# A nanobody against a NusB/RsmB/TIM44 domain protein

A phenylalanine on one of the target's helices lay at the centre of this site, touched by all three CDR loops of the starting nanobody. The target was a NusB/RsmB/TIM44 domain-containing protein from Candidatus Pelagibacterales. All structures and binding outcomes here were computed, not measured.

Target sequence: MIPKKTNSNKSPRVRVIQKLYSNLINPDDKIIYTKSQFKKFIKDVTEGTIERKDLIEETIIKHLKNDIDLDKTDKILKIIIFAAIFELLFKHNNPKKVIISEYLKTSEFFLEKTKIGYLNAILDKIGNILRKDQ

Starting nanobody: QVQLVESGGGLVRPGGSLRLSCAASGSTFDIALMGWYRQAPGKQRELVARIFDDGFTIYADSVKGRFTISRDNAKNAVYLQMNSLKPEDTAVYYCNANTWRDINLEYWGQGTQVTVSS

The two are predicted to dock like this:
């Protein structure tokens, strides 16, 4: 029996996090996007997060100063927070709860379970601030 | 169901090398992650390395630069090349796999002993 191809496109935010991490480690390398039904989404969020990095950092300092120290935060955890904040700020077609749920689910591919509760608290707090009436 | 079978463990002197292999069989079509954990006597199991279906890798800090994980999707196999081995690398090494459909559904091998000793 020929198995069906794995449909990793059910988790396009996994690819966003992978590309953001690769860019952090090798910033001079071009980011390559494979053909998929989610290519535009992956590119938009990846490049948008990179392009808006300073705004996202400013947002974190303003609202989460006492909740996170960016200099001491694990790189992948920081990347997940940055991508989630980008979507909260700029992807208004997706509800707050959907964005948060998707990044929590995505984080399970990368983070130890002990860090996911902390991530949930951060995303809930910033989501309520950035998306007041959702 | 997925079954994982490890091989390649053994006794090696400090500074030496070993290559671990893990083959997956059964319903392997949806495997997102394969990887290696290790457990030394009296310690908790810890991550060593993980690799996604597209080749993206994650390493524990203690093994970066010394260990290399690789994956052969056609064979549903994962490999751990362990170089510059130290006595603190002594442990039972377990192959692990997770699926796209349910990341909390974990599959584990039986483990293979690695002993680094003079």
């Amino acid at each position: 029996m020929i198995p069906k191809k794995t449909n990793s496109n059910k988790s396009p935010r996994v690819r966003v996090i992978q590309k953001l991490y690769s860019n952090l480690i090798n910033p001079d390398d071009k980011i390559i996007y494979t053909k998929s039904q989610f290519k535009k989404f992956i590119k938009d969020v990846t490049e948008g997060t990179i392009e808006r990095k300073d705004l996202i950092e400013e947002t974190i300092i303003k609202h989460l100063k006492n909740d996170i120290d960016l200099d001491k935060t694990d790189k992948i955890l920081k990347i997940i927070i940055f991508a989630a904040i980008f979507e909260l700020l700029f992807k208004h077609n997706n509800p707050k709860k959907v964005i948060i749920s998707e990044y929590l689910k995505t984080s399970e591919f990368f983070l130890e379970k002990t860090k996911i509760g902390y991530l949930n608290a951060i995303l809930d707090k910033i989501g309520n601030i950035l998306r007041k009436d959702q | 169901q997925v079954q994982l079978v490890e091989s390649g463990g053994g006794l090696v002197r400090p500074g030496g090398s070993l290559r671990l292999s893990c083959a997956a069989s059964g319903s392997t079509f949806d495997i997102a992650l394969m990887g290696w954990y290790r457990q030394a006597p009296g310690k908790q199991r810890e991550l060593v390395a993980r690799i996604f279906d597209d080749g993206f890798t994650i390493y524990a800090d203690s093994v970066k630069g010394r260990f290399t994980i690789s994956r052969d999707n056609a064979k549903n196999a994962v490999y751990l090349q362990m170089n510059s081995l130290k006595p603190e690398d002594t442990a039972v090494y377990y192959c692990n796999a997770n699926t796209w459909r349910d990341i909390n559904l974990e599959y584990w091998g039986q483990g293979t002993q690695v002993t680094v000793s003079s």

Numbering runs sequentially along each chain, without an antibody scheme. The central phenylalanine was target F109. Substitutions always refer to the binder, and each mutant was built on and compared with the best design so far.

## The loops around F109

L33I/N104S changed CDR1's L33, which rested on target F109, and CDR3's N104, which grazed target E108 and K113. The result was a large predicted loss, with no reliable binding pose. Isoleucine branches closer to the backbone than leucine and may have fitted poorly, but its effect could not be separated from the serine's.

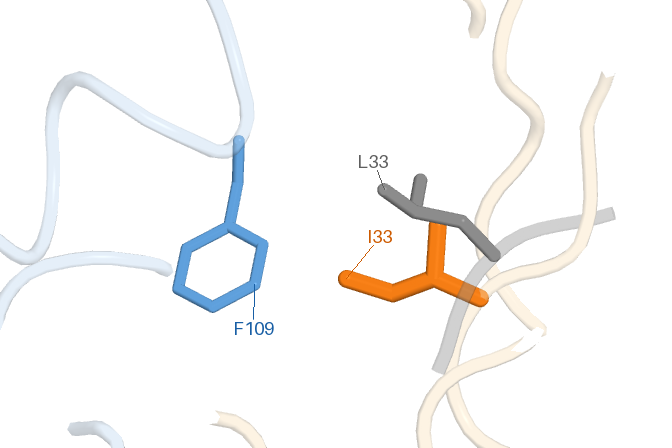
L33I beside target F109, with the old side chain gray, the new one orange and target residues blue. In every panel, a dashed line is a polar contact in that particular model; the text follows the consensus of the predictions, so the two can differ.

R50K replaced a CDR2 arginine that only brushed target E108 and F109. It was predicted to improve binding and was carried forward. The lysine hydrogen-bonded to the backbone of F109 and packed against target F110. Its compact amino group probably reached a backbone carbonyl more easily than arginine's broad guanidinium could.

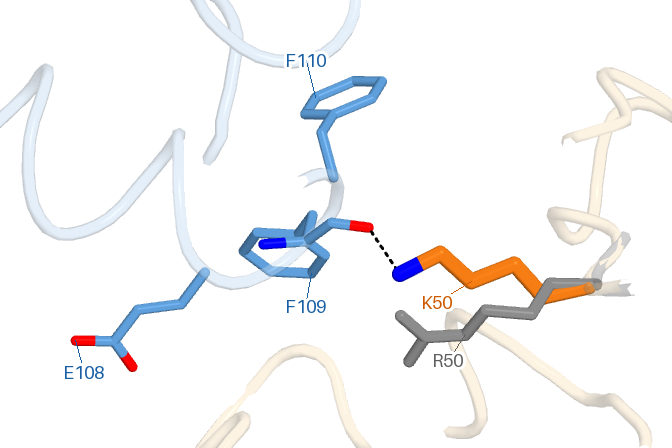
R50K with target E108, F109 and F110.

D30V/L33A altered CDR1, where D30 lay in faint contact with target N7 and L33 leaned on F109. This mutant was a poorer predicted binder. The pose shifted toward the target's N-terminus, with V30 packing on K4 and K5 and forming a backbone hydrogen bond to K5. Meanwhile A33 had no steady contact, and binder I103 left E108 and F109. The new peripheral contacts apparently did not repay those lost at the centre.

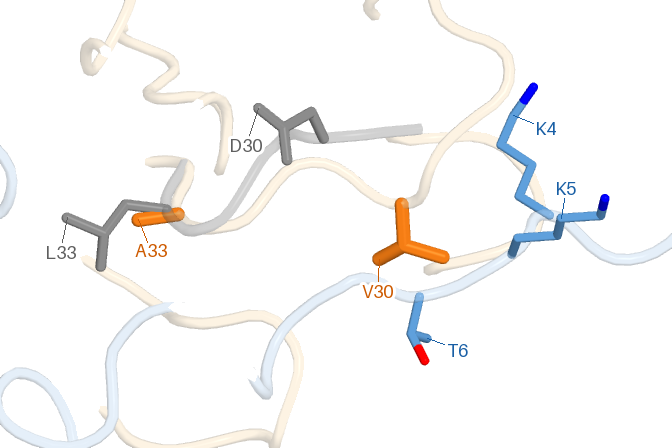
D30V/L33A near target K4, K5 and T6, with the old binder laid onto the new pose.

## The CDR2 face and its neighbours

I58L/N98Q paired a change at CDR2's I58, which touched target I76 and F110, with one at CDR3's N98, which had no lasting contact. The pair gave a predicted gain and joined K50 in the best design so far. L58 packed on target Y21 and I76, while Q98 hydrogen-bonded to the backbone of E108. Leucine's different branching and glutamine's extra methylene may each have brought a new partner within reach.

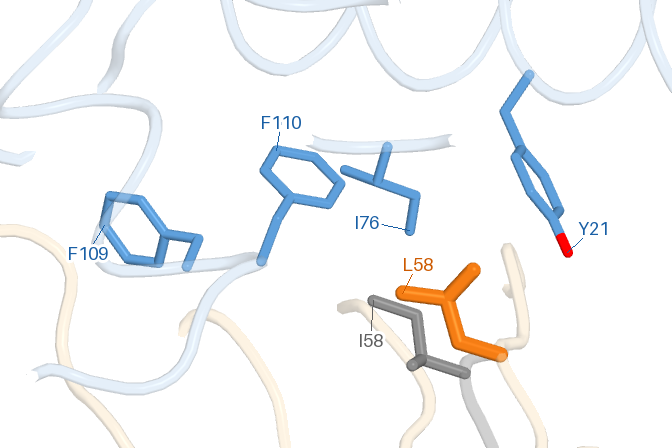
I58L among target Y21, I76, F109 and F110.

F52W/F56T changed both CDR2 phenylalanines. F52 sat against target V14, F109 and F110, and F56 against Q18 and Y21. The combination was predicted to be severely damaging, and no dependable pose emerged. Tryptophan may have crowded the hydrophobic cluster, threonine may have been too small to replace a ring, or both.

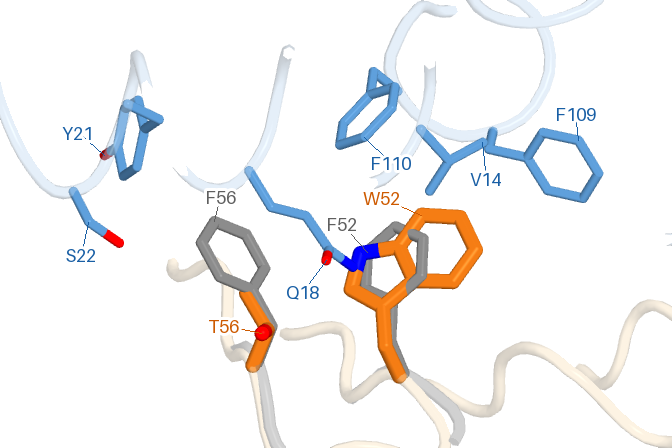
F52W/F56T laid onto the earlier pose, with target V14, Q18, Y21, F109 and F110.

In D53Y/R101K, CDR2's D53 had formed a salt bridge with target R15, whereas CDR3's R101 had no steady partner. Predicted binding fell sharply, and the complex could not be modelled with confidence. Losing the negative charge beside R15 was the likelier cause, although the lysine was not tested alone.

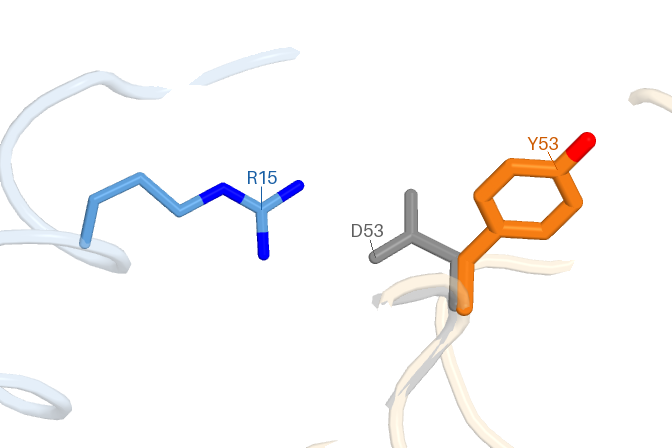
D53Y laid onto the earlier pose, beside target R15.

L33R/F56Y replaced the leucine on target F109 and the phenylalanine on Q18 and Y21. A large predicted loss followed, again without a trustworthy pose. Arginine brought a long, charged side chain to a hydrophobic contact, and tyrosine added a hydroxyl needing room and a partner. Either could have been responsible.

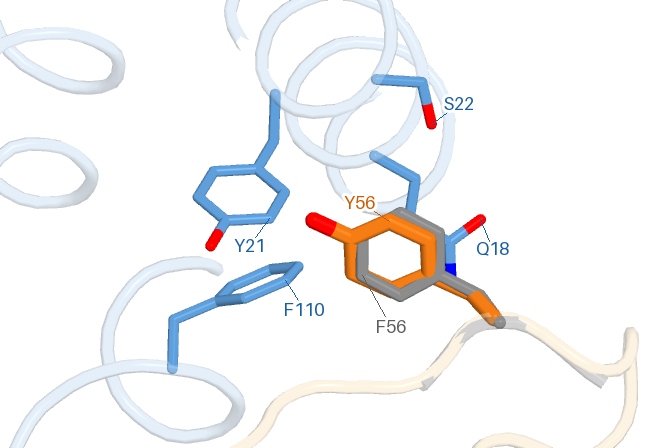
F56Y laid onto the earlier pose, with target Q18, Y21, S22 and F110.

## The CDR3 loop

L33A/W100D shrank both the leucine on F109 and a CDR3 tryptophan that spread over target N9, K10, V14, R15 and F109. It was predicted to be advantageous and became the best design so far. In a shifted pose, A33 still touched F109. D100 packed on K10 and F109, hydrogen-bonded to target S11 and formed a salt bridge with target K105. The backbone of binder R101 also hydrogen-bonded to K105, and binder N104 packed on that lysine and hydrogen-bonded to E108.

A small acid plausibly suited this lysine-rich edge and let CDR3 settle differently. Since L33A had earlier accompanied a predicted loss, its value may have depended on the other substitution.

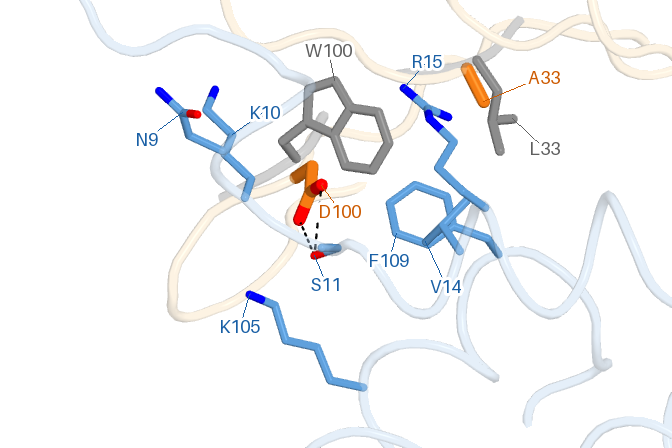
W100D/L33A with target K10, S11, V14, R15, K105 and F109.

D100W/N104T exchanged the aspartate that engaged target K10, S11, K105 and F109, along with the asparagine that met K105, E108 and F109. It was predicted to impair binding. The pose moved, with W100 covering target N7, S8, S11, V14, R15 and F109, and binder I103 returning to E108 and F109. T104 found no steady partner, R101 lost its bond to K105, and binder E106 lost a salt bridge with target K113. Broader packing seemed a poor trade for this polar network.

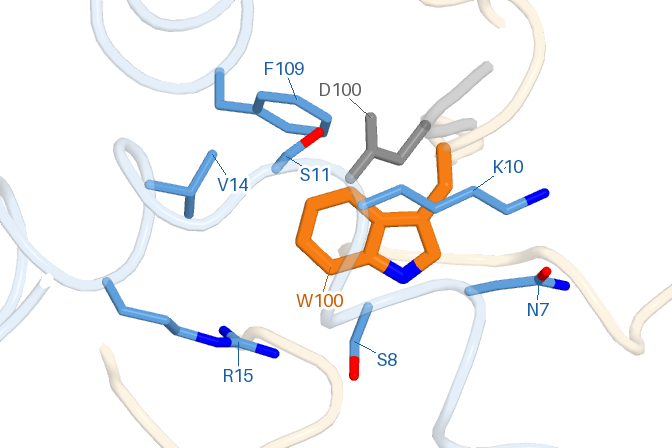
D100W with target N7, S8, K10, S11, V14, R15 and F109.

## The helix carrying R15, Q18 and Y21

D53N/F56M altered the aspartate paired with target R15 and the ring lying on Q18 and Y21. This mutant was a far poorer predicted binder, with no convincing pose. Asparagine kept the shape but not the charge, while methionine kept the hydrophobicity but not the flat ring. Either missing property might have mattered.

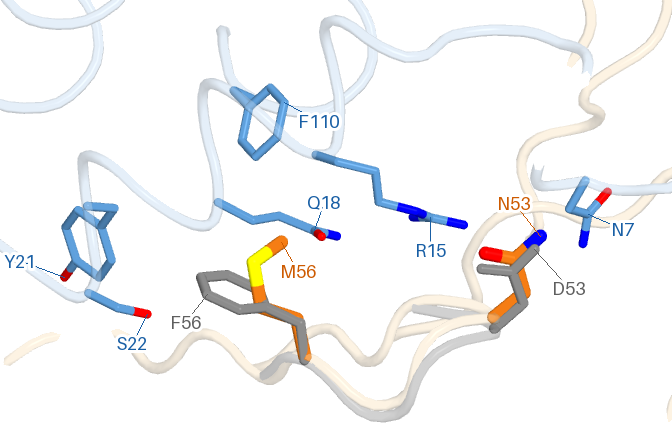
D53N/F56M laid onto the earlier pose, with target R15, Q18 and Y21.

F52L/D54Y changed the phenylalanine among target V14, F109 and F110, and a second CDR2 aspartate that packed and formed a salt bridge against R15. The predicted loss was large, and the binder could not be placed reliably. Leucine may have underfilled the aromatic cluster, and tyrosine could not keep the salt bridge, but their shares remained unknown.

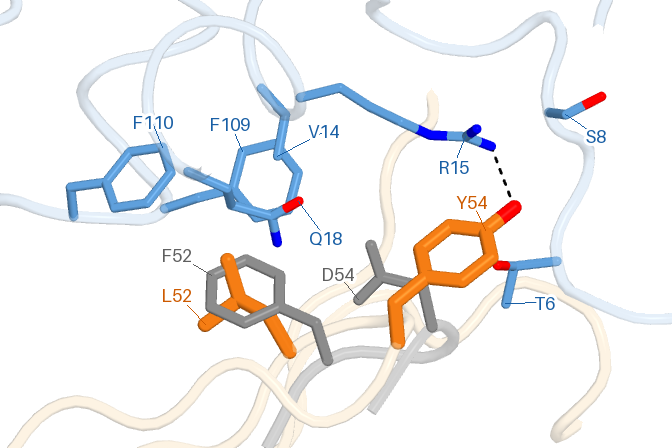
F52L/D54Y with target V14, R15, F109 and F110.

F56I changed only the ring that rested on target Q18 and Y21. It was predicted to impair binding severely and left no credible pose. Because isoleucine is also hydrophobic, this suggested that the size or flatness of phenylalanine mattered.

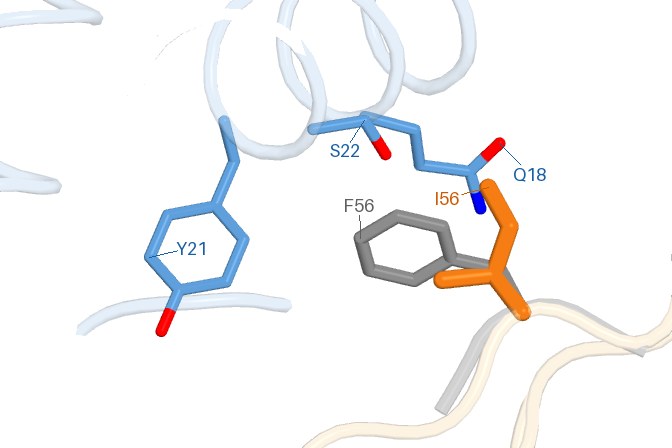
F56I laid onto the earlier pose, with target Q18, Y21 and S22.

F56N put a small amide in place of the same ring on Q18 and Y21. It too was predicted to be highly damaging, with the pose unresolved. Hydrogen-bonding capacity apparently could not replace the ring's packing. Every mutant that changed position 56 was consistent with a close fit for phenylalanine, though only isoleucine and asparagine were tested alone.

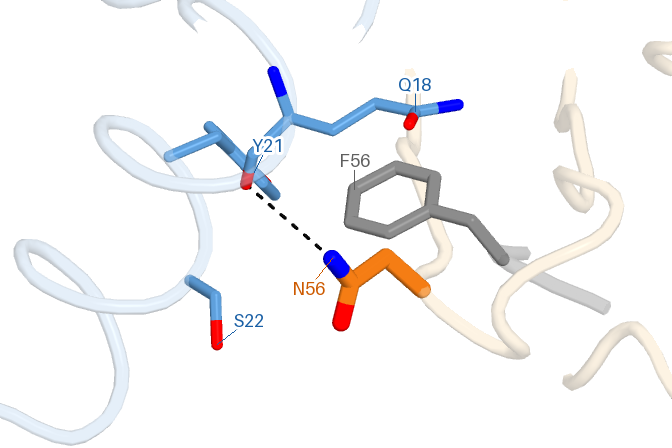
F56N with target Q18, Y21 and S22.

L58I reverted the leucine that now touched target Y21, I76 and F110. The outcome was a predicted loss. Isoleucine kept I76 and F110 but no longer reached Y21. This single substitution supported a contribution from leucine itself, probably through that contact.

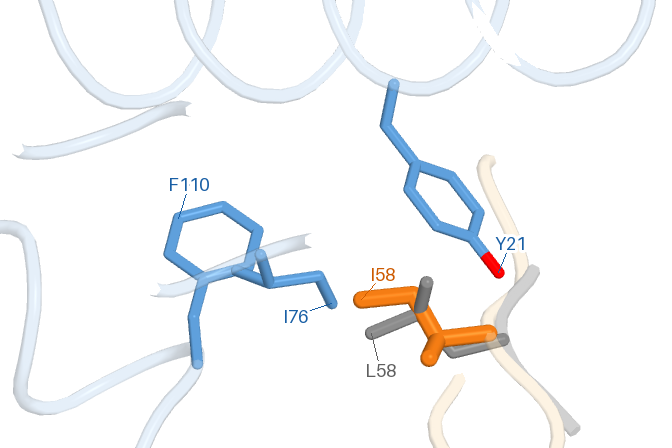
L58I with target Y21, I76 and F110.

## CDR3 beside E108 and F109

Q98N/D100W restored two starting residues. Q98 had bonded to the backbone of target E108 and packed on F109, while D100 had engaged K10, S11, K105 and F109. The mutant was a much poorer predicted binder. In the altered pose, N98 kept F109 but lost the hydrogen bond, and W100 again lay across the region from N7 to R15 and on F109. Binder R101 lost K105 and N104 lost F109, although binder Y37 gained packing on target E112. Removing polar anchors at both positions probably explained the size of the loss.

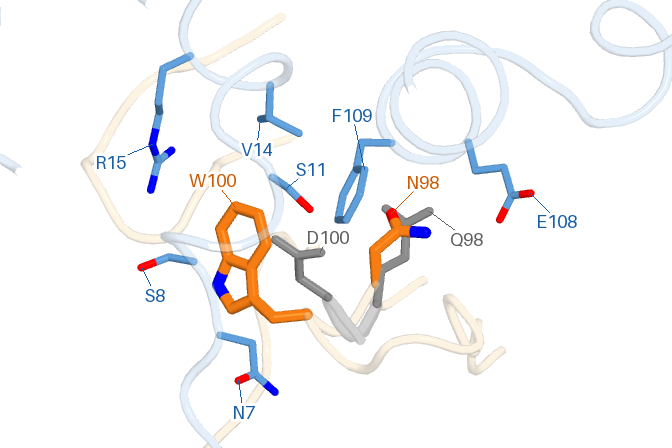
Q98N/D100W with target N7, S8, S11, V14, R15, E108 and F109.

## What the target wants

The best design overall carried L33A/R50K/I58L/N98Q/W100D. It was a far better predicted binder than the start, with a confidently modelled interface.

Final nanobody: QVQLVESGGGLVRPGGSLRLSCAASGSTFDIAAMGWYRQAPGKQRELVAKIFDDGFTLYADSVKGRFTISRDNAKNAVYLQMNSLKPEDTAVYYCNAQTDRDINLEYWGQGTQVTVSS

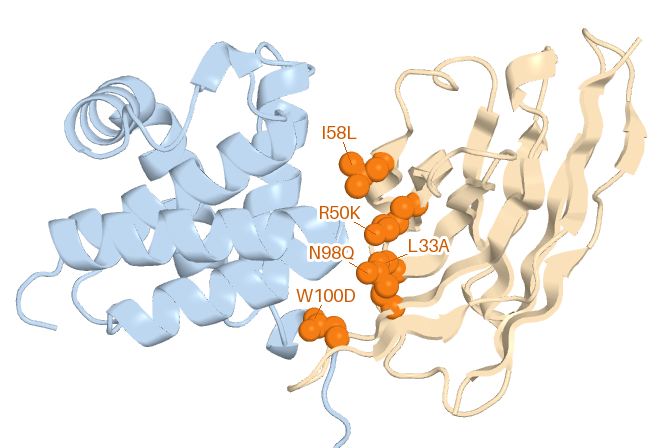
The final complex, with the target pale blue, the binder pale orange and side chains that differ from the start as orange spheres.

The predictions favored a hydrophobic CDR2 face: F52 against target V14, F109 and F110, F56 against Q18 and Y21, and L58 spanning Y21, I76 and F110. Around it they favored polar side chains of the right length and charge. Binder K50 and Q98 reached the backbone of F109 and E108, D53 and D54 paired with R15, and D100 engaged S11 and K105, supported by R101 and N104. A small A33 sufficed beside F109 when D100 was present.

The clearest things to avoid were replacing F56, putting isoleucine at 58 and returning to arginine at 50. The predictions also disfavored changing F52, removing either acid at R15 and restoring tryptophan at 100, though those lessons rested on paired substitutions.